The target was a DUF3299 domain-containing protein from Betaproteobacteria.

Target sequence: MTTRRQVLRAGMLALGAPCAGIALAVDDAAPLRFADLYVGATFQEGVGAGPELKLSAKALALSGRRVTIVGFMDGILPRDGMYFMLIKEPSFLCPFHTVSFDWAGFVPIFVARPVEYVDGPVRVTGRFEAGRKTDEMGLVSHVRIYDAQLTRAR

Starting binder sequence: QSYYYKLLNSPEALQQIQIFIHRASIVVERMEENGATNLPEAEEVLNEARELLEEFKHADESEKPELVERYIELMDEFERLWREYMREHGAVLR

A model of the two together, with the target as the first chain:
């Protein structure tokens, strides 16, 4: 005398039913301004020591997160269009002197897709990183944005 | 003089020189692609900047004033060459 038990386990294949309720959507990009990048005067005087560059608490907290920032494209654009320097103000002076002396005035941008030069203000949105880094091209930066998308800002 | 003083007293001087070299190398590549007549001069300035960077890494404090002066001269010379290139090719190569 043998009783067979059949246990049916219905596997539920999740259909792509959207959740139509109040979304817990995270803002895609946090606003960032050039003034948010560093603490005040960034030089530290000392015997045998030069200035010390200090990232702001906001910049450090945003590291690894998506940000959006408005600035200008500098005029030095690689042929492949995959990189540019975002600058705080339109350069009307030598681009080599301006960038060389003002860390707080620029952010390296690595775009997701090739870009062309845009005259006038632009909005950059992408993944922000804070901290000193030397990249594979030998570029030293303290802040940068990866996977960036570029739109005009009016 | 403001640039001289910042560079002389700055651990960031090496980083600034590296940024200059990076940006100058992009310009030299564009000059080569477009057949710039002053390409050899621009290449020489870029090579001198790379040598200067290596000297700066190992310089003692007494050597830095001369190296900073040379760097400023290299930046000024590269700007001159870049402006000549831009005049030759117009804004098309911005």
């Amino acid at each position: 005398m043998t009783t067979r038990r059949q246990v049916l386990r219905a596997g539920m294949l999740a259909l792509g039913a959207p959740c139509a309720g109040i979304a817990l959507a995270v803002d895609d990009a946090a606003p960032l301004r050039f003034a948010d990048l560093y603490v005040g005067a960034t030089f530290q005087e000392g015997v045998g020591a030069g200035p010390e560059l200090k990232l702001s608490a906001k910049a450090l907290a945003l590291s690894g997160r998506r940000v959006t920032i408005v600035g200008f494209m500098d005029g030095i654009l690689p042929r492949d269009g995959m990189y540019f320097m975002l600058i705080k103000e339109p350069s009307f002076l030598c681009p080599f002197h301006t960038v060389s002396f003002d860390w707080a005035g620029f952010v390296p941008i690595f775009v997701a897709r090739p870009v062309e030069y845009v005259d006038g203000p632009v909005r950059v949105t992408g993944r922000f990183e804070a901290g000193r880094k030397t990249d594979e091209m030998g570029l030293v930066s303290h802040v940068r944005i990866y996977d960036a998308q570029l739109t005009r800002a009016r | 003089q403001s640039y001289y003083y910042k560079l002389l007293n700055s651990p960031e001087a090496l980083q600034q020189i590296q940024i200059f070299i990076h940006r100058a190398s992009i310009v030299v590549e564009r000059m080569e692609e477009n057949g710039a007549t002053n390409l050899p001069e621009a290449e020489e300035v870029l090579n001198e900047a790379r040598e200067l960077l290596e000297e700066f890494k190992h310089a003692d404090e007494s050597e830095k004033p001369e190296l900073v002066e040379r760097y400023i001269e290299l930046m000024d010379e590269f700007e001159r060459l870049w402006r000549e290139y831009m005049r030759e090719h117009g804004a098309v190569l911005r």

All structures and binding changes described here were computed predictions, not measurements.

## Trial 1: Q16E and I26R

Adding Q16E and I26R was predicted to make binding far weaker, so the starting binder remained the baseline. Its Gln16 had hydrogen-bonded to the backbone of target Ser100, and its Ile26 had rested against target Ile76 and Pro78. The variant yielded no reliable pose. A charged arginine probably suited that nonpolar patch poorly, although neither substitution was tested alone.

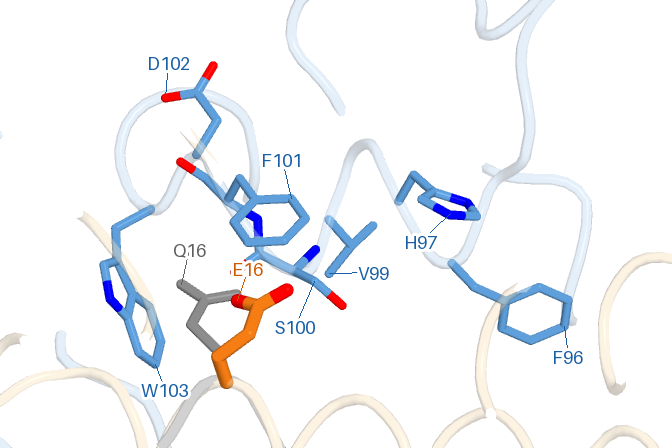
Q16E overlaid on the earlier pose near target Ser100 and Phe101, with the old side chain gray, the new one orange and target residues blue. Here and below, any dashes link polar atoms that lie close in one sampled model; the text goes by what most predictions agree on, which may be fewer bonds.

## Trial 2: A24V and R94W

The A24V and R94W variant was predicted to associate about as readily as the baseline and was not kept. Binder Val24 leaned on target Phe96, which alanine had only grazed. Binder Trp94 traded arginine's hydrogen bond to target Tyr117 for one to the Gly75 backbone, and lay against Gly75, Ile76 and Tyr117. The added packing brought no evident net gain.

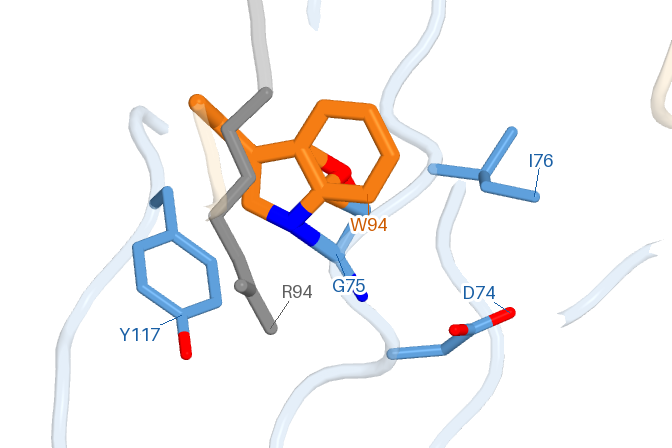
R94W beside target Gly75, Ile76 and Tyr117.

## Trial 3: Q15L and Q16N

The sequence containing Q15L and Q16N bound more tightly in the model and became the baseline. Binder Leu15 retained glutamine's contacts with target Trp103, Arg132 and Val140, while the shorter Asn16 preserved the hydrogen bond to the target's Ser100 backbone. Binder His22 and Ile26 also reached target Tyr83. Leucine plausibly matched its largely hydrophobic surroundings better, but the credit belonged to the pair.

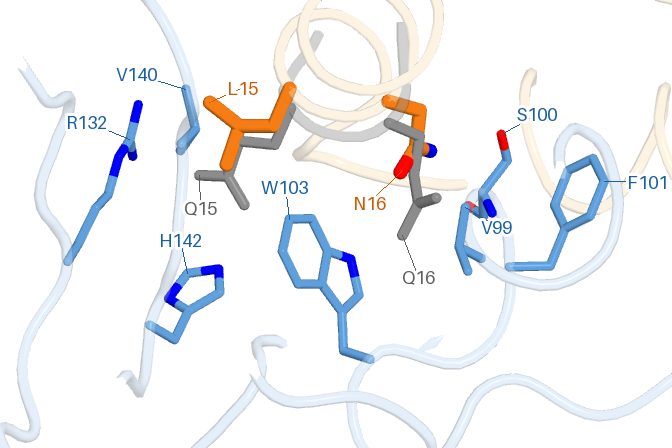
Q15L and Q16N near target Ser100, Trp103, Arg132 and Val140.

## Trial 4: N16D and I19V

Following N16D and I19V, predicted binding was about as strong as before, and the baseline stood. Binder Asp16 still hydrogen-bonded to target Ser100. Binder Val19, one carbon smaller than isoleucine, stayed against target Trp103 but exchanged Phe106 for Val99. In this combination, a negative charge at position 16 appeared tolerable.

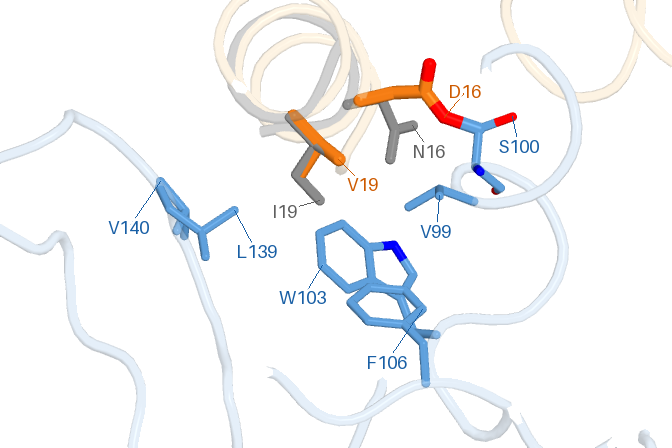
N16D and I19V near target Val99, Ser100, Trp103 and Phe106.

## Trial 5: I19V and E29G

Adding I19V and E29G tightened predicted binding, and both were carried forward. Binder Val19 now met target Thr98 and Trp103, while binder Tyr3 and Leu7 picked up target Val99. Position 29 had no persistent target contact as either glutamate or glycine. Since I19V had also appeared in the preceding neutral pair, the contacts left the source of the gain unclear.

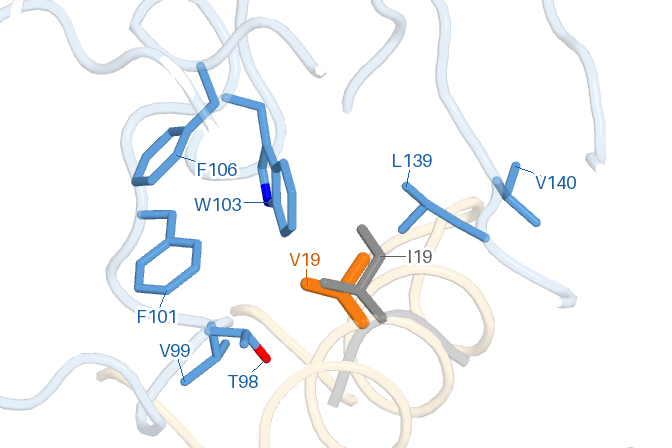
I19V near target Thr98, Trp103 and Phe106.

## Trial 6: R83F and R94K

The R83F and R94K variant was predicted to associate less readily than the baseline and was dropped. Binder Arg83 and Arg94 had only brushed target Cys94 and Tyr117, respectively, and neither replacement held a lasting contact. Binder Tyr3 and Leu7 switched from target Val99 to Phe101. Such marginal changes did not readily explain the decline.

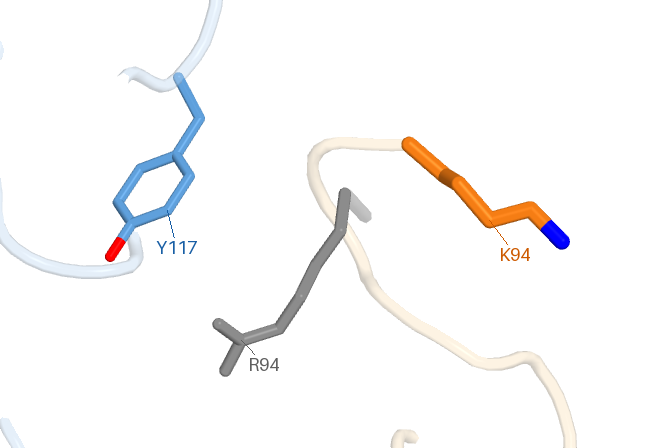
R94K near target Tyr117.

## Trial 7: F20Q and W82F

The sequence containing F20Q and W82F bound far more loosely in the model, leaving the baseline unchanged. Binder Phe20 and Trp82 had both pressed against target Phe96, with Trp82 also covering Pro95. In a shifted pose, Gln20 still touched target Phe96 and hydrogen-bonded to its backbone and to Ser100, while Phe82 moved to target Leu93 and Cys94. The new hydrogen bonds apparently could not replace the aromatic enclosure of Phe96.

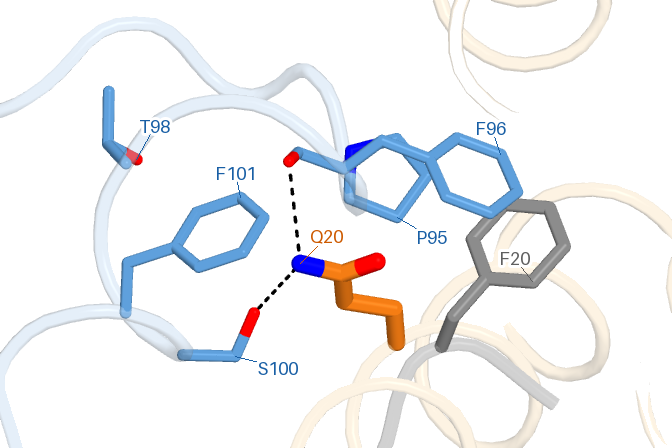
F20Q near target Pro95, Phe96 and Ser100.

## Trial 8: D76N and F78V

Following D76N and F78V, the binder was expected to bind far more weakly, and both were discarded. Binder Asp76 had hydrogen-bonded to target His97, and binder Phe78 had lain against target Phe96. No dependable pose emerged for the variant. Removing the carboxylate may have weakened the histidine interaction, or valine, short and a poor helix former, may have undersupported Phe96.

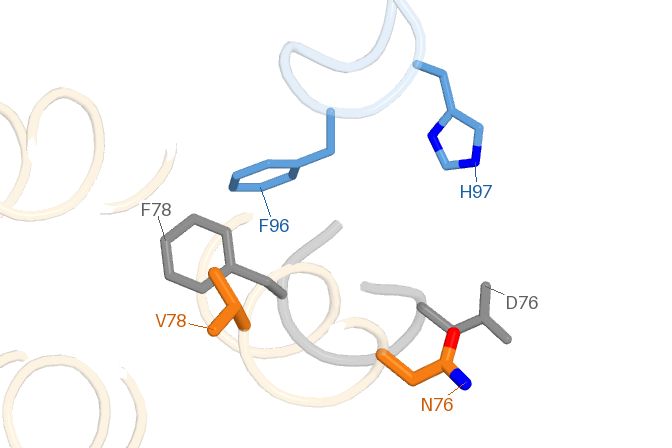
D76N and F78V near target Phe96 and His97.

## Trial 9: S10V and R30N

Adding S10V and R30N made predicted binding tighter, establishing a new baseline. Binder Arg30 had hydrogen-bonded to the backbone of target Leu77. Asn30 bonded to the backbones of both Leu77 and Arg79, and nestled against Pro78 and Arg79. Binder Val10 made no sustained contact. The pose shifted, and binder His22 gained a hydrogen bond to target Tyr83. A compact, neutral amide plausibly fitted beside the target's arginine better than a second positive charge, although its effect was not isolated.

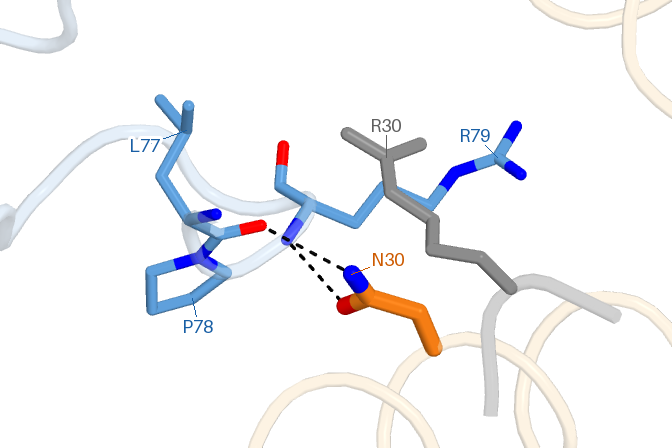
R30N beside target Leu77, Pro78 and Arg79.

## Trial 10: M75A and F78M

The M75A and F78M variant was predicted to associate more readily and replaced the baseline. Binder Ala75 touched both target Phe96 and His97, whereas methionine had reached only His97. Binder Met78 maintained the contact with Phe96. Farther away, binder Leu15 gained target Phe106, and binder Asn16 bonded to the target's Phe101 backbone. A small side chain paired with a flexible one may have let the helix settle closer to the loop.

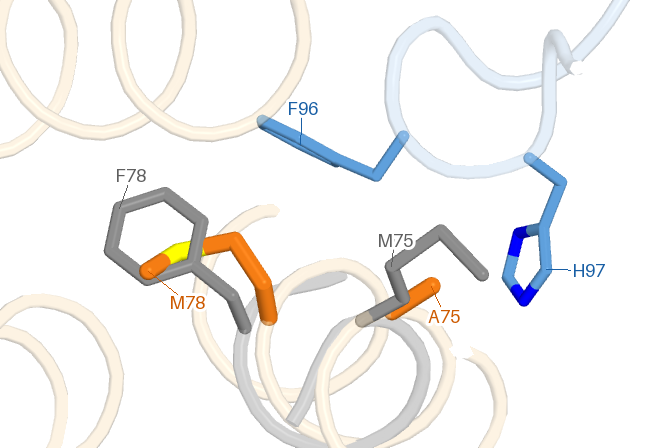
M75A and F78M beside target Phe96 and His97.

## Trial 11: R23I and A75M

The sequence containing R23I and A75M bound far more loosely in the model and was set aside. Binder Arg23 had formed a salt bridge with target Asp74, hydrogen-bonded to the Pro95 backbone and lain among Ile76, Met85, Phe96 and Phe101. Isoleucine kept much of the packing but neither polar interaction. Binder Met75 lost alanine's contact with Phe96, and the pose moved. Because earlier baselines had accommodated Met75, losing the arginine seemed the likelier main cause.

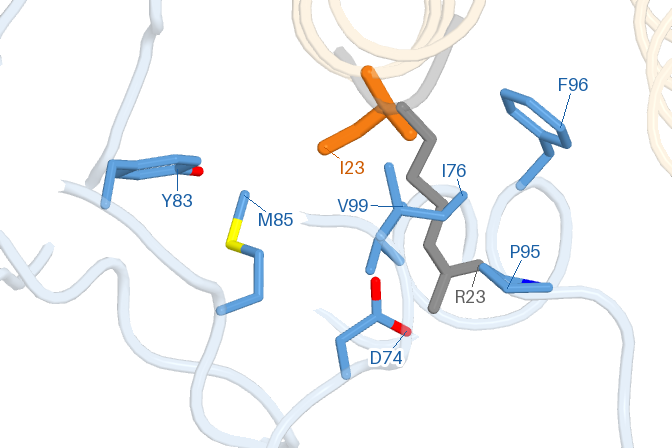
R23I among target Asp74, Ile76, Met85, Pro95 and Phe96.

## Trial 12: E12K and W82Y

Following E12K and W82Y, computed binding was essentially unchanged, and neither was retained. Binder position 12 touched target Phe43 with either charge. Binder Tyr82 lost tryptophan's contact with target Pro95 but held Ile76 and Phe96. Unlike Phe82 in trial 7, it stayed on Phe96, suggesting that a smaller ring could serve here, at least with binder Phe20 present.

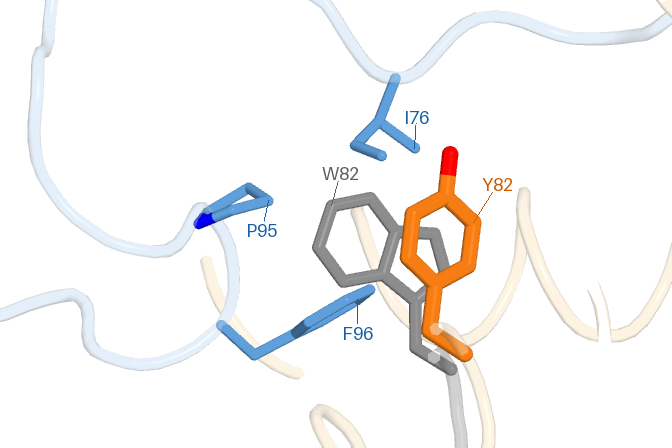
W82Y near target Ile76, Pro95 and Phe96.

## Trial 13: N9S and Y71H

Adding N9S and Y71H made little difference to predicted binding, so the baseline stayed. Neither asparagine nor serine at binder position 9 engaged the target consistently. Binder Tyr71 had only skimmed target Phe96 and Thr98, and histidine made no stable contact. Both positions appeared peripheral to recognition.

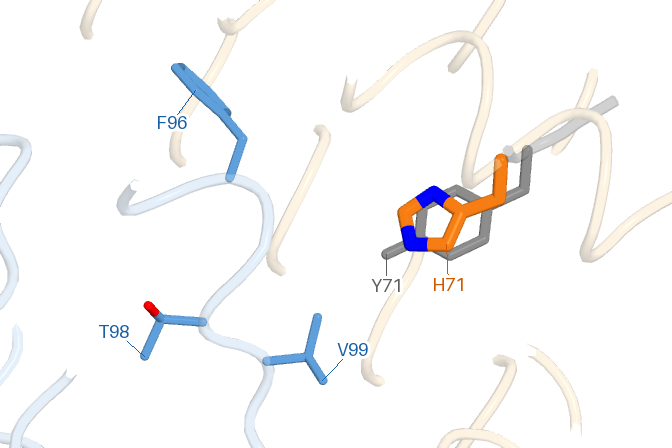
Y71H near target Phe96 and Thr98.

## Trial 14: E33G and N34F

The E33G and N34F variant was predicted to associate about as readily as the baseline and was not adopted. Binder Glu33 had scarcely reached target Arg79, whereas Gly33 hydrogen-bonded to it through the binder's backbone. Binder Phe34 replaced asparagine's hydrogen bond to Arg79 with packing. This flexible target side chain seemed to accept either arrangement.

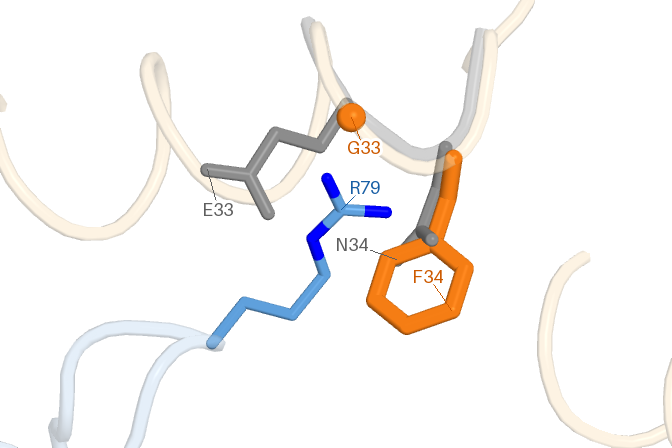
E33G and N34F beside target Arg79.

## Trial 15: V27K and A75D

The sequence containing V27K and A75D bound far more loosely in the model, and the baseline was kept. Binder Val27 and Ala75 had both touched target Phe96, but neither replacement did. Lys27 retained target Ile76, while Asp75 met target His97 and bonded to the Thr98 backbone. As the pose shifted, binder Phe20 also left Phe96. Charges around this hydrophobic ring probably disrupted its burial.

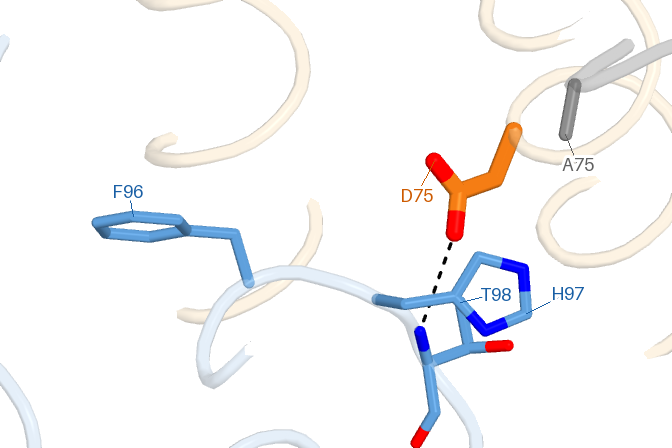
A75D near target Phe96, His97 and Thr98.

## Trial 16: A24N and R94A

Following A24N and R94A, the binder was expected to bind far more weakly, and neither was carried forward. Binder Asn24 pressed on target Phe96, as valine had in trial 2, while binder Ala94 lost arginine's contact with target Tyr117. The pose changed, and binder Asn16 lost its bond to the target's Phe101 backbone. Either a polar amide beside Phe96 or the lost Tyr117 contact could have been responsible.

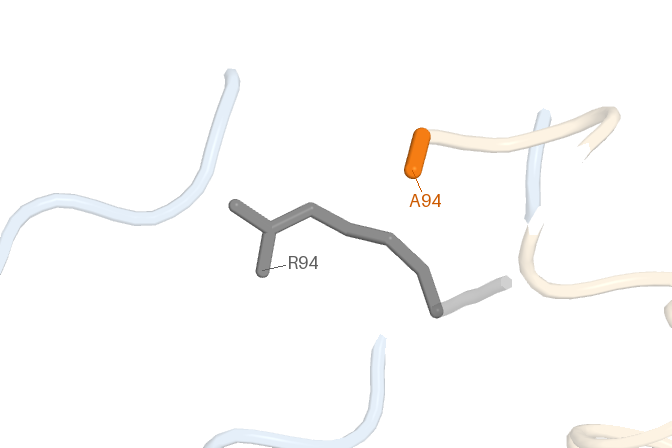
R94A, with the old binder overlaid on the new pose and no target residue close enough to draw.

## The resulting design

The best design came from trial 10 and carried S10V, Q15L, Q16N, I19V, E29G, R30N, M75A and F78M. Its interface was modelled with confidence, and its predicted binding was far stronger than the starting binder's.

Final binder sequence: QSYYYKLLNVPEALLNIQVFIHRASIVVGNMEENGATNLPEAEEVLNEARELLEEFKHADESEKPELVERYIELADEMERLWREYMREHGAVLR

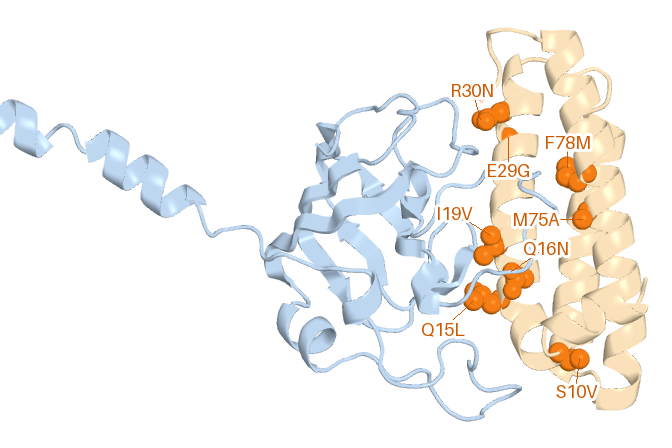
The final complex, with the target pale blue, the binder pale orange and the substituted side chains as orange spheres.

The predictions favored a nonpolar enclosure for target Phe96, built from binder Phe20, Val27, Ala75, Met78 and an aromatic residue at 82. Alongside it, they favored binder Arg23 paired with target Asp74, and binder Asp76 bonded to target His97. Hydrophobic residues suited binder position 15, against target Trp103 and Phe106, position 19, against Phe101, and position 26, against Ile76 and Pro78. Short amides at binder positions 16 and 30 bonded to the target's loop backbones, while binder His22 engaged target Tyr83. Arginine or tryptophan at binder position 94 maintained contact with target Tyr117.

Because substitutions came in pairs, these preferences remained inferences. The predictions argued against charges at binder positions 26, 27 and 75, polar residues at 20 and 24, small side chains at 78 and 94, and the removal of Arg23.